# Side-chain swaps in a minibinder against a bacterial DUF2769 protein

The target was a bacterial DUF2769 domain-containing protein.

Target sequence: MNNNNPVKRLILGFNSKLCLCKKCPSYPGHKDKVVYCERAKSPYVISKTSCLCPQCRVWKLNNFAETYYCSSGAAPLSRI

Starting minibinder sequence: SLHHRRRIIRRAGRRIAREIKKIPNAKSPEALFKVGLRVARNVAIIVDYKRDKRAVRRATRLLARAMRLLIKGKGKRRIKRLFIRILRILQN

Co-folded model of the target and the binder:
């Protein structure tokens, strides 16, 4: 359970309430994860039609600068 | 590996202490939330290395309480006390 960090799950749960990923035009047409910017990229191929990250509270609160984290993967933890 | 683990825990603990000192000067709910998020991330780092599961459970419950207050944007003093208590638990 070494990758089952209860604090990481807690952070993710709270960020999921603020996250815009499910509403994003680039979100896959299947059930998938949210908060890609802090978790990991999607296992699906992302069409990258547009990105809502700059409007997202999770993105803003973490001072992220990139877009399409759904495709490229989570931001480095070194920012904290 | 014991040296490595202890160093990581100690370093993350120092980061938490630094963030706690910023709480009085957080001028908006967003500023306070950012401080809290940085605290939570460092708690997560410690938890990855902490073997005392009772301490982890206690710290996690306290952190959950603090994060609920952060979302509401209220309870600055209570949040500070919760973070201090979490740090104390995780550094024992």
């Amino acid at each position: 359970m070494n990758n089952n960090n209860p604090v990481k799950r807690l952070i993710l749960g709270f960020n999921s309430k603020l996250c815009l990923c499910k509403k994003c035009p680039s979100y896959p047409g299947h059930k998938d994860k949210v908060v890609y910017c802090e978790r990991a990229k999607s296992p699906y191929v992302i069409s990258k039609t547009s990105c809502l990250c700059p409007q997202c509270r999770v993105w803003k609160l973490n001072n992220f600068a990139e877009t399409y984290y759904c495709s490229s993967g989570a931001a480095p933890l070194s920012r904290i | 590996s014991l040296h490595h683990r202890r160093r990581i825990i100690r370093r993350a603990g120092r980061r938490i202490a630094r963030e706690i000192k910023k709480i009085p000067n957080a001028k908006s709910p967003e500023a306070l939330f950012k401080v809290g998020l940085r605290v939570a991330r460092n708690v997560a780092i410690i938890v990855d290395y902490k073997r005392d599961k009772r301490a982890v459970r206690r710290a996690t419950r306290l952190l959950a309480r603090a994060m609920r207050l952060l979302i509401k944007g209220k309870g600055k003093r209570r949040i500070k006390r919760l973070f201090i208590r979490i740090l104390r638990i995780l550094q024992n």

All structures and binding outcomes described here are computational predictions, and none was measured.

## 1. Candidate N42D

The first swap, N42D, placed a negative charge on binder helix 2, where the asparagine had no lasting contact with the target. It was predicted to be neutral, and the starting design remained the baseline. The aspartate found no partner either, which probably explains the indifference.

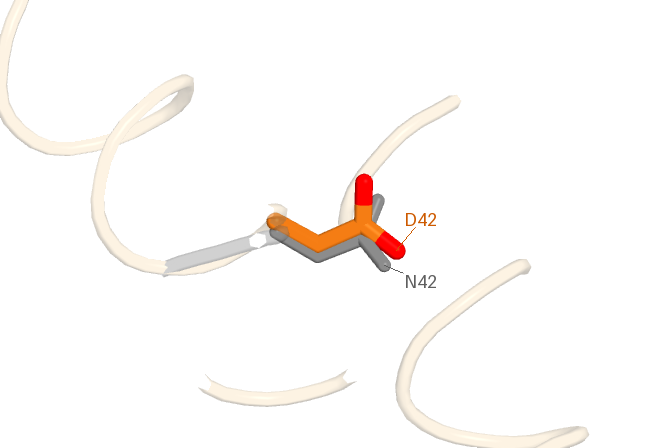
Binder swap N42D, with no target residue near enough to draw; close-ups show the old side chain in gray, the new in orange and target residues in blue. Each close-up shows one of several predicted models, with close polar atoms joined by dashes; the description keeps to bonds found in a majority of the models.

## 2. Candidate E30D/I71H

Before E30D/I71H, E30 on binder helix 2 only grazed target L61, while I71 on helix 3 rested against target F14. Predicted affinity rose, and this candidate became the baseline. D30 formed a salt bridge with target R57 and packed against L61, and H71 reached target K17 as well as F14. Either new pairing could have helped, but their effects were not separated.

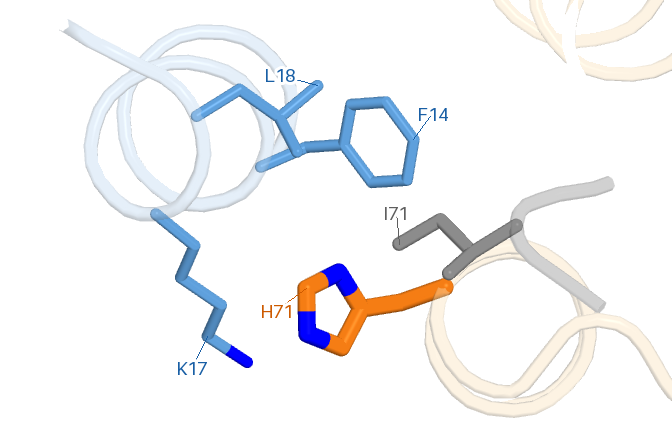
Binder swap I71H beside target F14, K17 and L18.

## 3. Candidate L63F/H71I

L63F/H71I altered binder helix 3, where L63 lay against target V7 and L10, and H71 against target F14 and K17. The result was a predicted loss, so neither swap was kept. F63 retained the leucine's partners, whereas I71 touched only F14. Losing the K17 contact or fitting a bulkier ring at position 63 may have been responsible.

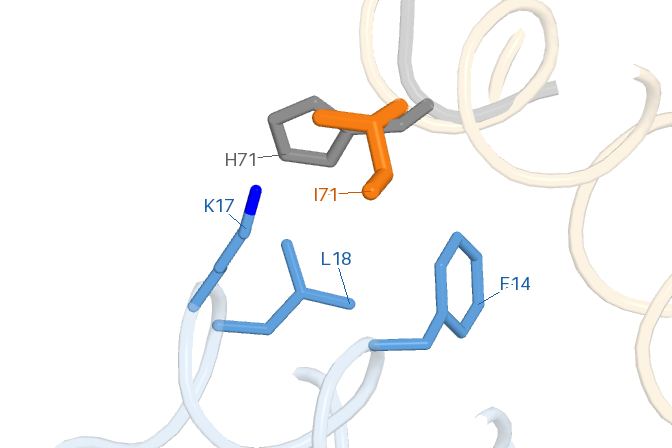
Binder swap H71I with target F14, K17 and L18.

## 4. Candidate M67L

M67L replaced a methionine on binder helix 3 that contacted target L10 and F14. Predicted affinity held steady, and the baseline kept M67. Leucine met the same residues, suggesting that either aliphatic side chain can cover this nonpolar patch.

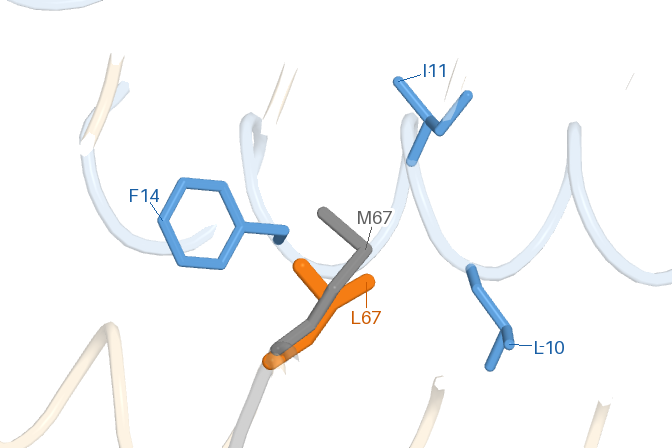
Binder swap M67L near target L10, I11 and F14.

## 5. Candidate L37R/D48L

L37R/D48L changed two sites on binder helix 2. L37 had packed against target F14 and L61, and D48 had made a hydrogen bond to target N5 and a salt bridge with K8. This candidate was a poorer predicted binder and was dropped. R37 turned to target E38 and N62, L48 only brushed target N2 and N5, and binder F33 lost several partners. The arginine's new polar bonds may not have repaid the lost nonpolar packing, although neither swap was tested alone.

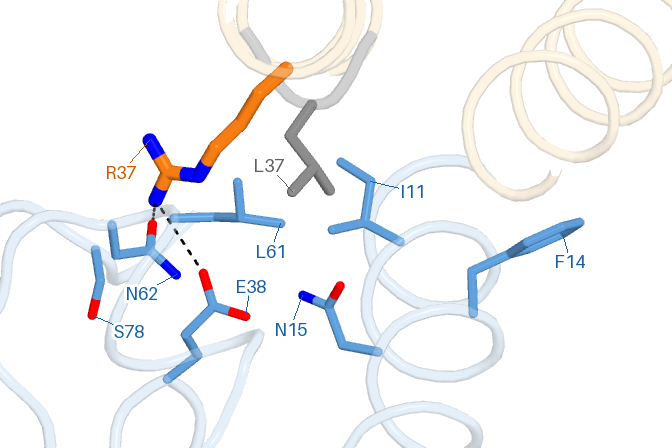
Binder swap L37R among target residues including F14, E38, L61 and N62.

## 6. Candidate V47Y

V47Y enlarged a residue on binder helix 2 that leaned on target N5. The swap brought neither a predicted gain nor a loss and was not retained. Tyrosine spread across target N5, P6 and V7, but binder L63 lost touch with V7, so packing may simply have been redistributed.

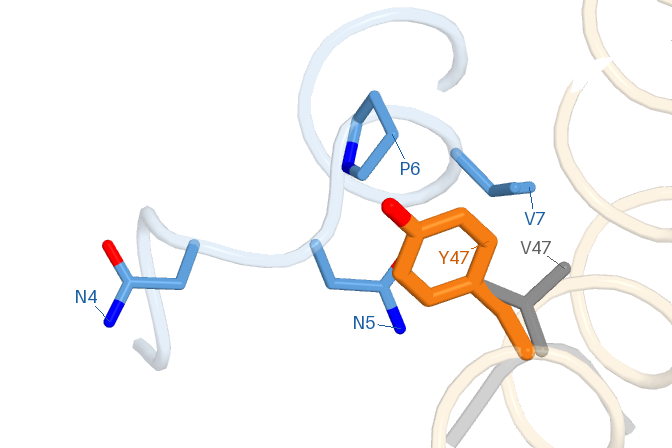
Binder swap V47Y alongside target N4, N5, P6 and V7.

## 7. Candidate D30E/R41A

D30E/R41A involved two charged residues on binder helix 2. D30 had paired with target R57 and touched L61. R41 had formed a salt bridge with target E38, hydrogen-bonded to N62 and lain against I11 and I80. Predicted affinity fell, and the baseline stood. E30 preserved the bridge to R57, but A41 scarcely reached I11. Removal of the arginine's network is the likelier cause, though the pairing leaves that unproven.

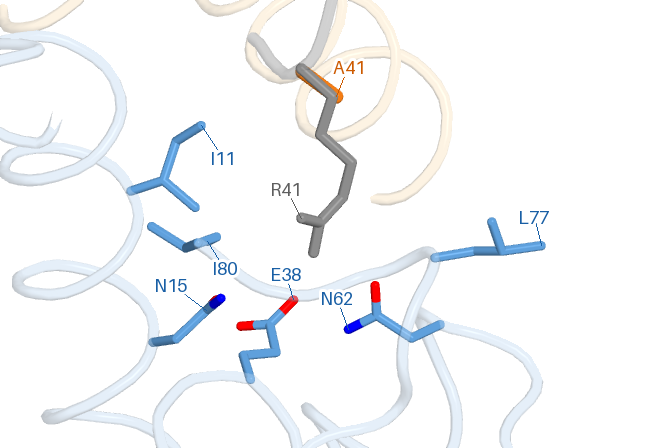
Binder swap R41A facing target residues including I11, E38, N62 and I80.

## 8. Candidate A40Y/T60Y

A40Y/T60Y put aromatic rings in place of two small binder residues, A40 on helix 2 against target I11 and T60 on helix 3 against target P6. The pair was predicted to be deleterious and was discarded. Both tyrosines kept those partners, and Y60 added target L10, yet binder R41 parted from I11 and binder L70 from target F14. One or both rings may have been too large for the helices to settle closely.

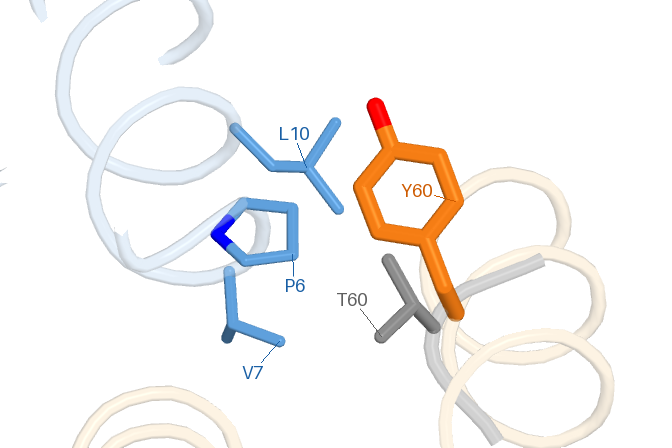
Binder swap T60Y next to target P6, V7 and L10.

## 9. Candidate F33K/V56A

In F33K/V56A, the phenylalanine on binder helix 2 had contacted target F14, L18, R57 and L61, while the valine on helix 3 had no persistent target partner. The outcome was a predicted gain, and both swaps entered the baseline. K33 still lay against F14 and L61, presumably through its hydrocarbon stem, but brought its positive charge near R57. A56 stayed out of contact. These contacts do not explain the gain, and neither swap can be credited alone.

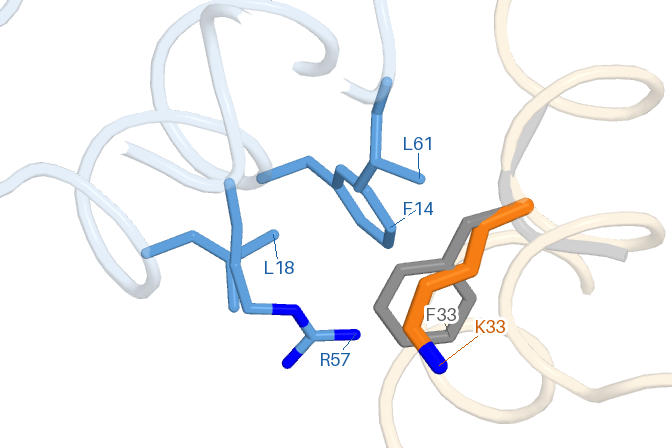
Binder swap F33K amid target F14, L18, R57 and L61.

## 10. Candidate T60V

T60V exchanged a hydroxyl for a methyl group on binder helix 3, where threonine touched target P6 and V7. Predicted affinity was essentially unchanged, so T60 stayed. The similarly shaped valine kept the P6 contact, implying that the hydroxyl contributed little.

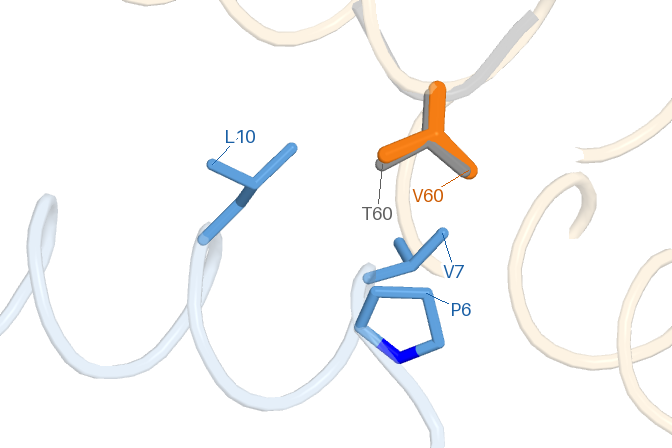
Binder swap T60V with target P6, V7 and L10.

## 11. Candidate A40I/A44S

A40I/A44S replaced two alanines on binder helix 2. A40 had sat against target I11, and A44 had touched target V7 and made a backbone hydrogen bond to N5. A predicted loss followed, and both alanines were retained. I40 still met I11 and S44 added a hydrogen bond to N5, but binder V43 and T60 both lost V7. As in candidate 8, extra bulk at position 40 may have disturbed neighboring packing, though it was not isolated in either case.

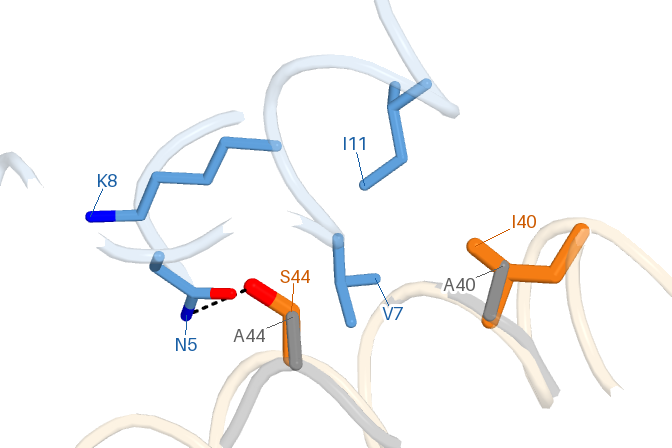
Binder swaps A40I/A44S opposite target N5, V7, K8 and I11.

## 12. Candidate R38W

R38W replaced an arginine on binder helix 2 that only skimmed target N63. This candidate was a comparable predicted binder and was not adopted. Tryptophan made no stable contact with the target, consistent with a position at the margin of the interface.

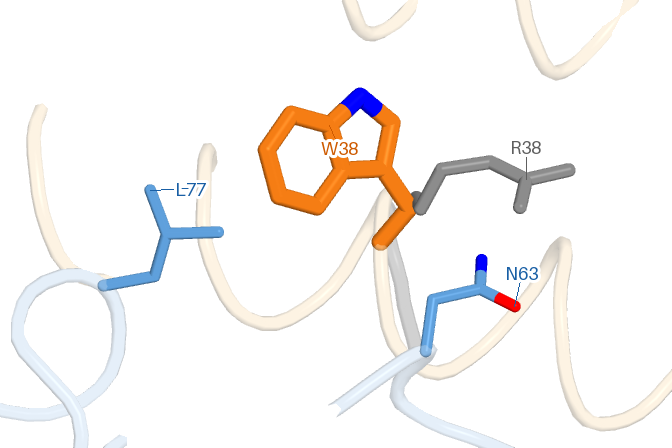
Binder swap R38W near target N63 and L77.

## 13. Candidate A44M

A44M lengthened the residue on binder helix 2 that touched target V7 and shared a backbone hydrogen bond with N5. The swap was predicted to be neutral, leaving the baseline as it was. Methionine kept both interactions and reached target M1, K8 and I11. These additions may have been offset elsewhere, since binder V43 and T60 lost V7 and binder D48 lost its bridge to K8.

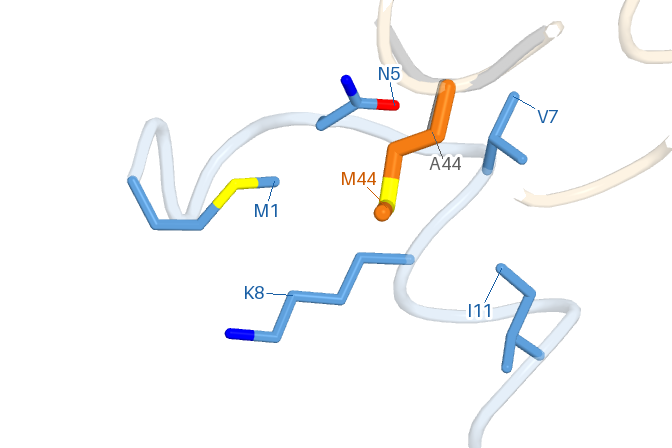
Binder swap A44M among target M1, N5, V7, K8 and I11.

## 14. Candidate D48N

D48N removed the charge from a residue on binder helix 2 that hydrogen-bonded to target N5 and formed a salt bridge with K8. It gave a better predicted binder, which became the baseline. N48 kept the hydrogen bond without the salt bridge, while binder R41 gained contact with target L77 and binder I45 with target I80. A neutral amide is generally cheaper to shield from water than a carboxylate, and may have let the target's C-terminal end sit closer.

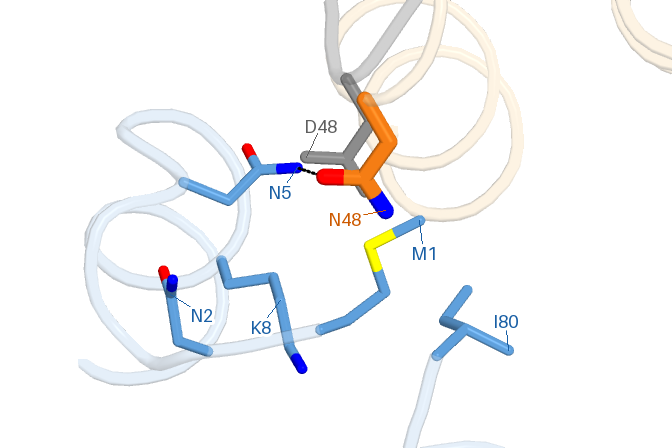
Binder swap D48N with target M1, N2, N5, K8 and I80.

## 15. Candidate N48W

N48W placed a large ring at the same binder position, where asparagine hydrogen-bonded to target N5. Predicted affinity stayed level, and N48 was kept. Tryptophan gave up that bond and rested on target M1, suggesting that quite different uncharged residues can serve here.

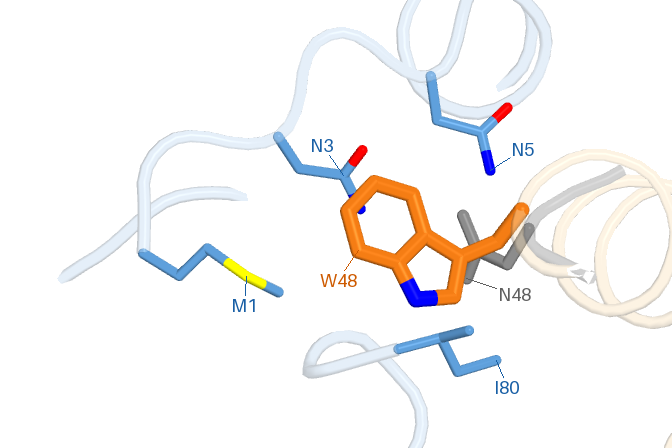
Binder swap N48W beside target M1, N3, N5 and I80.

## 16. Candidate K33Q/H71F

K33Q/H71F changed two binder residues flanking target F14. K33 on helix 2 also touched target L61 and lay near R57, and H71 on helix 3 also touched target K17. The pair made no appreciable predicted difference and was not carried forward. Both new residues kept the existing packing, with Q33 adding a hydrogen bond to R57 and F71 reaching target L18. The contacts leave unexplained why these apparently favorable additions did not help.

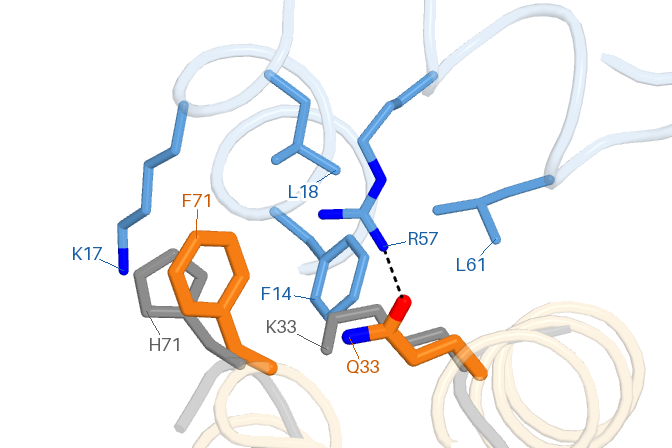
Binder swaps K33Q/H71F around target F14, K17, L18, R57 and L61.

## 17. Candidate R41N/N48L

R41N/N48L altered binder helix 2, where R41 bonded with target E38 and N62 and lay along I11 and L77, and N48 bonded with target N5. Predicted affinity fell, and the candidate was set aside. N41 touched only target I80, and L48 made glancing contact with target N2 and N5. Since position 48 had already tolerated losing its hydrogen bond, shortening and neutralizing the arginine was probably the costlier swap.

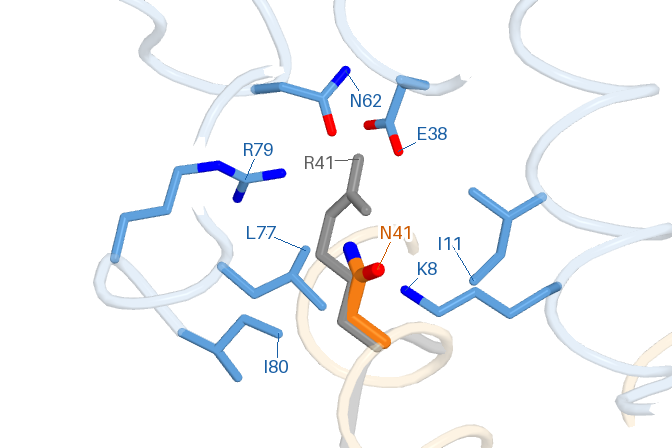
Binder swap R41N facing target residues including I11, E38, N62, L77 and I80.

## 18. Candidate L63E

L63E introduced a charge on binder helix 3, where leucine contacted target V7 and L10. The predicted effect was neutral, and L63 remained. Glutamate kept only L10, and binder N48 lost its bond to target N5. The site may be open enough for the glutamate's stem to pack while its charge stays in water.

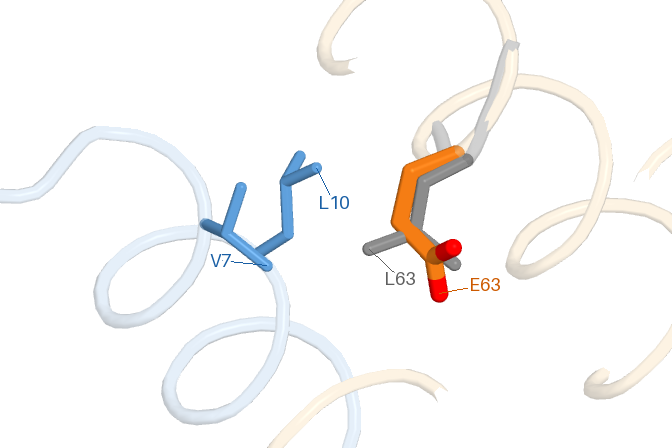
Binder swap L63E against target V7 and L10.

## 19. Candidate N48L/L70W

Before N48L/L70W, N48 on binder helix 2 hydrogen-bonded to target N5, and L70 on helix 3 touched target F14. Predicted affinity was about the same, and neither swap was taken up. L48 only brushed target N3, N5 and I80, and W70 stayed on F14, while binder H71 lost target K17. The larger ring found no additional partner, which may be why it offered no evident advantage.

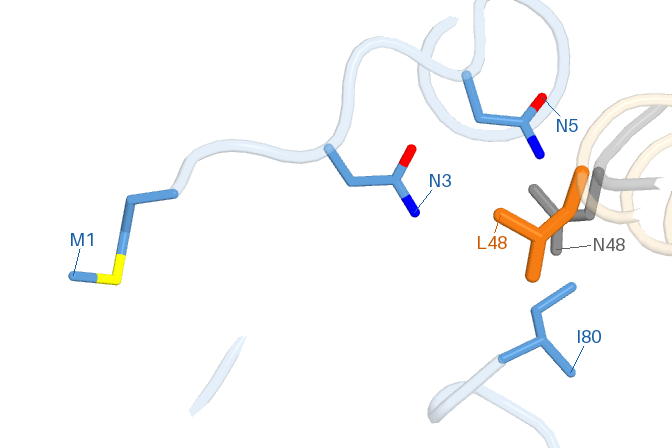
Binder swap N48L near target M1, N3, N5 and I80.

## The final design and what the predictions favor

The best design was candidate 14, which carried E30D/F33K/D48N/V56A/I71H. It showed a large predicted gain over the starting design, and its interface was modelled with confidence.

Final sequence: SLHHRRRIIRRAGRRIAREIKKIPNAKSPDALKKVGLRVARNVAIIVNYKRDKRAARRATRLLARAMRLLHKGKGKRRIKRLFIRILRILQN

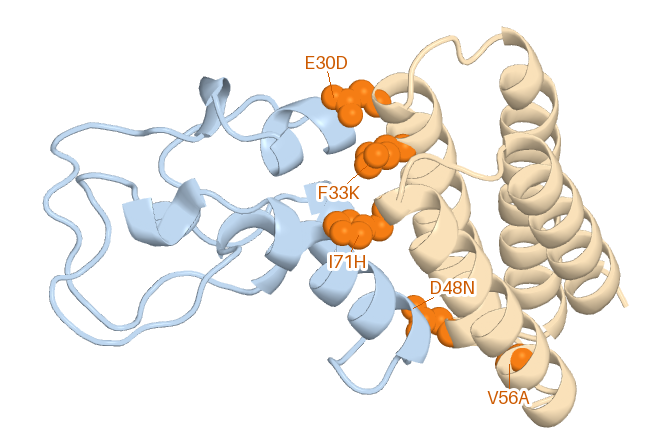
The final complex, with the target in pale blue, the binder in pale orange and side chains that differ from the start as orange spheres.

The predictions favor a binder whose helices 2 and 3 cover the target's nonpolar P6, V7, L10, I11, F14 and L61. Binder L37, A40, V43, A44, V47, T60, L63, A64, M67 and L70 supplied most of this surface. Position 37 appears best left hydrophobic and position 40 small, although both inferences rest on paired swaps. Positions 44, 47, 60, 63 and 67 each tolerated an alternative without a predicted gain.

Around this core, the predictions favor arginine at binder position 41, long enough to reach target E38 and N62, and an uncharged residue at position 48, where asparagine gave the only predicted gain traceable to a single swap. They also support binder D30 opposite target R57 together with binder H71 beside target F14 and K17, and the binder pair K33 and A56. They argue against shortening R41, crowding position 40 or trading the packing of L37 for polar bonds, and against assuming that a larger side chain with more contacts will raise predicted affinity.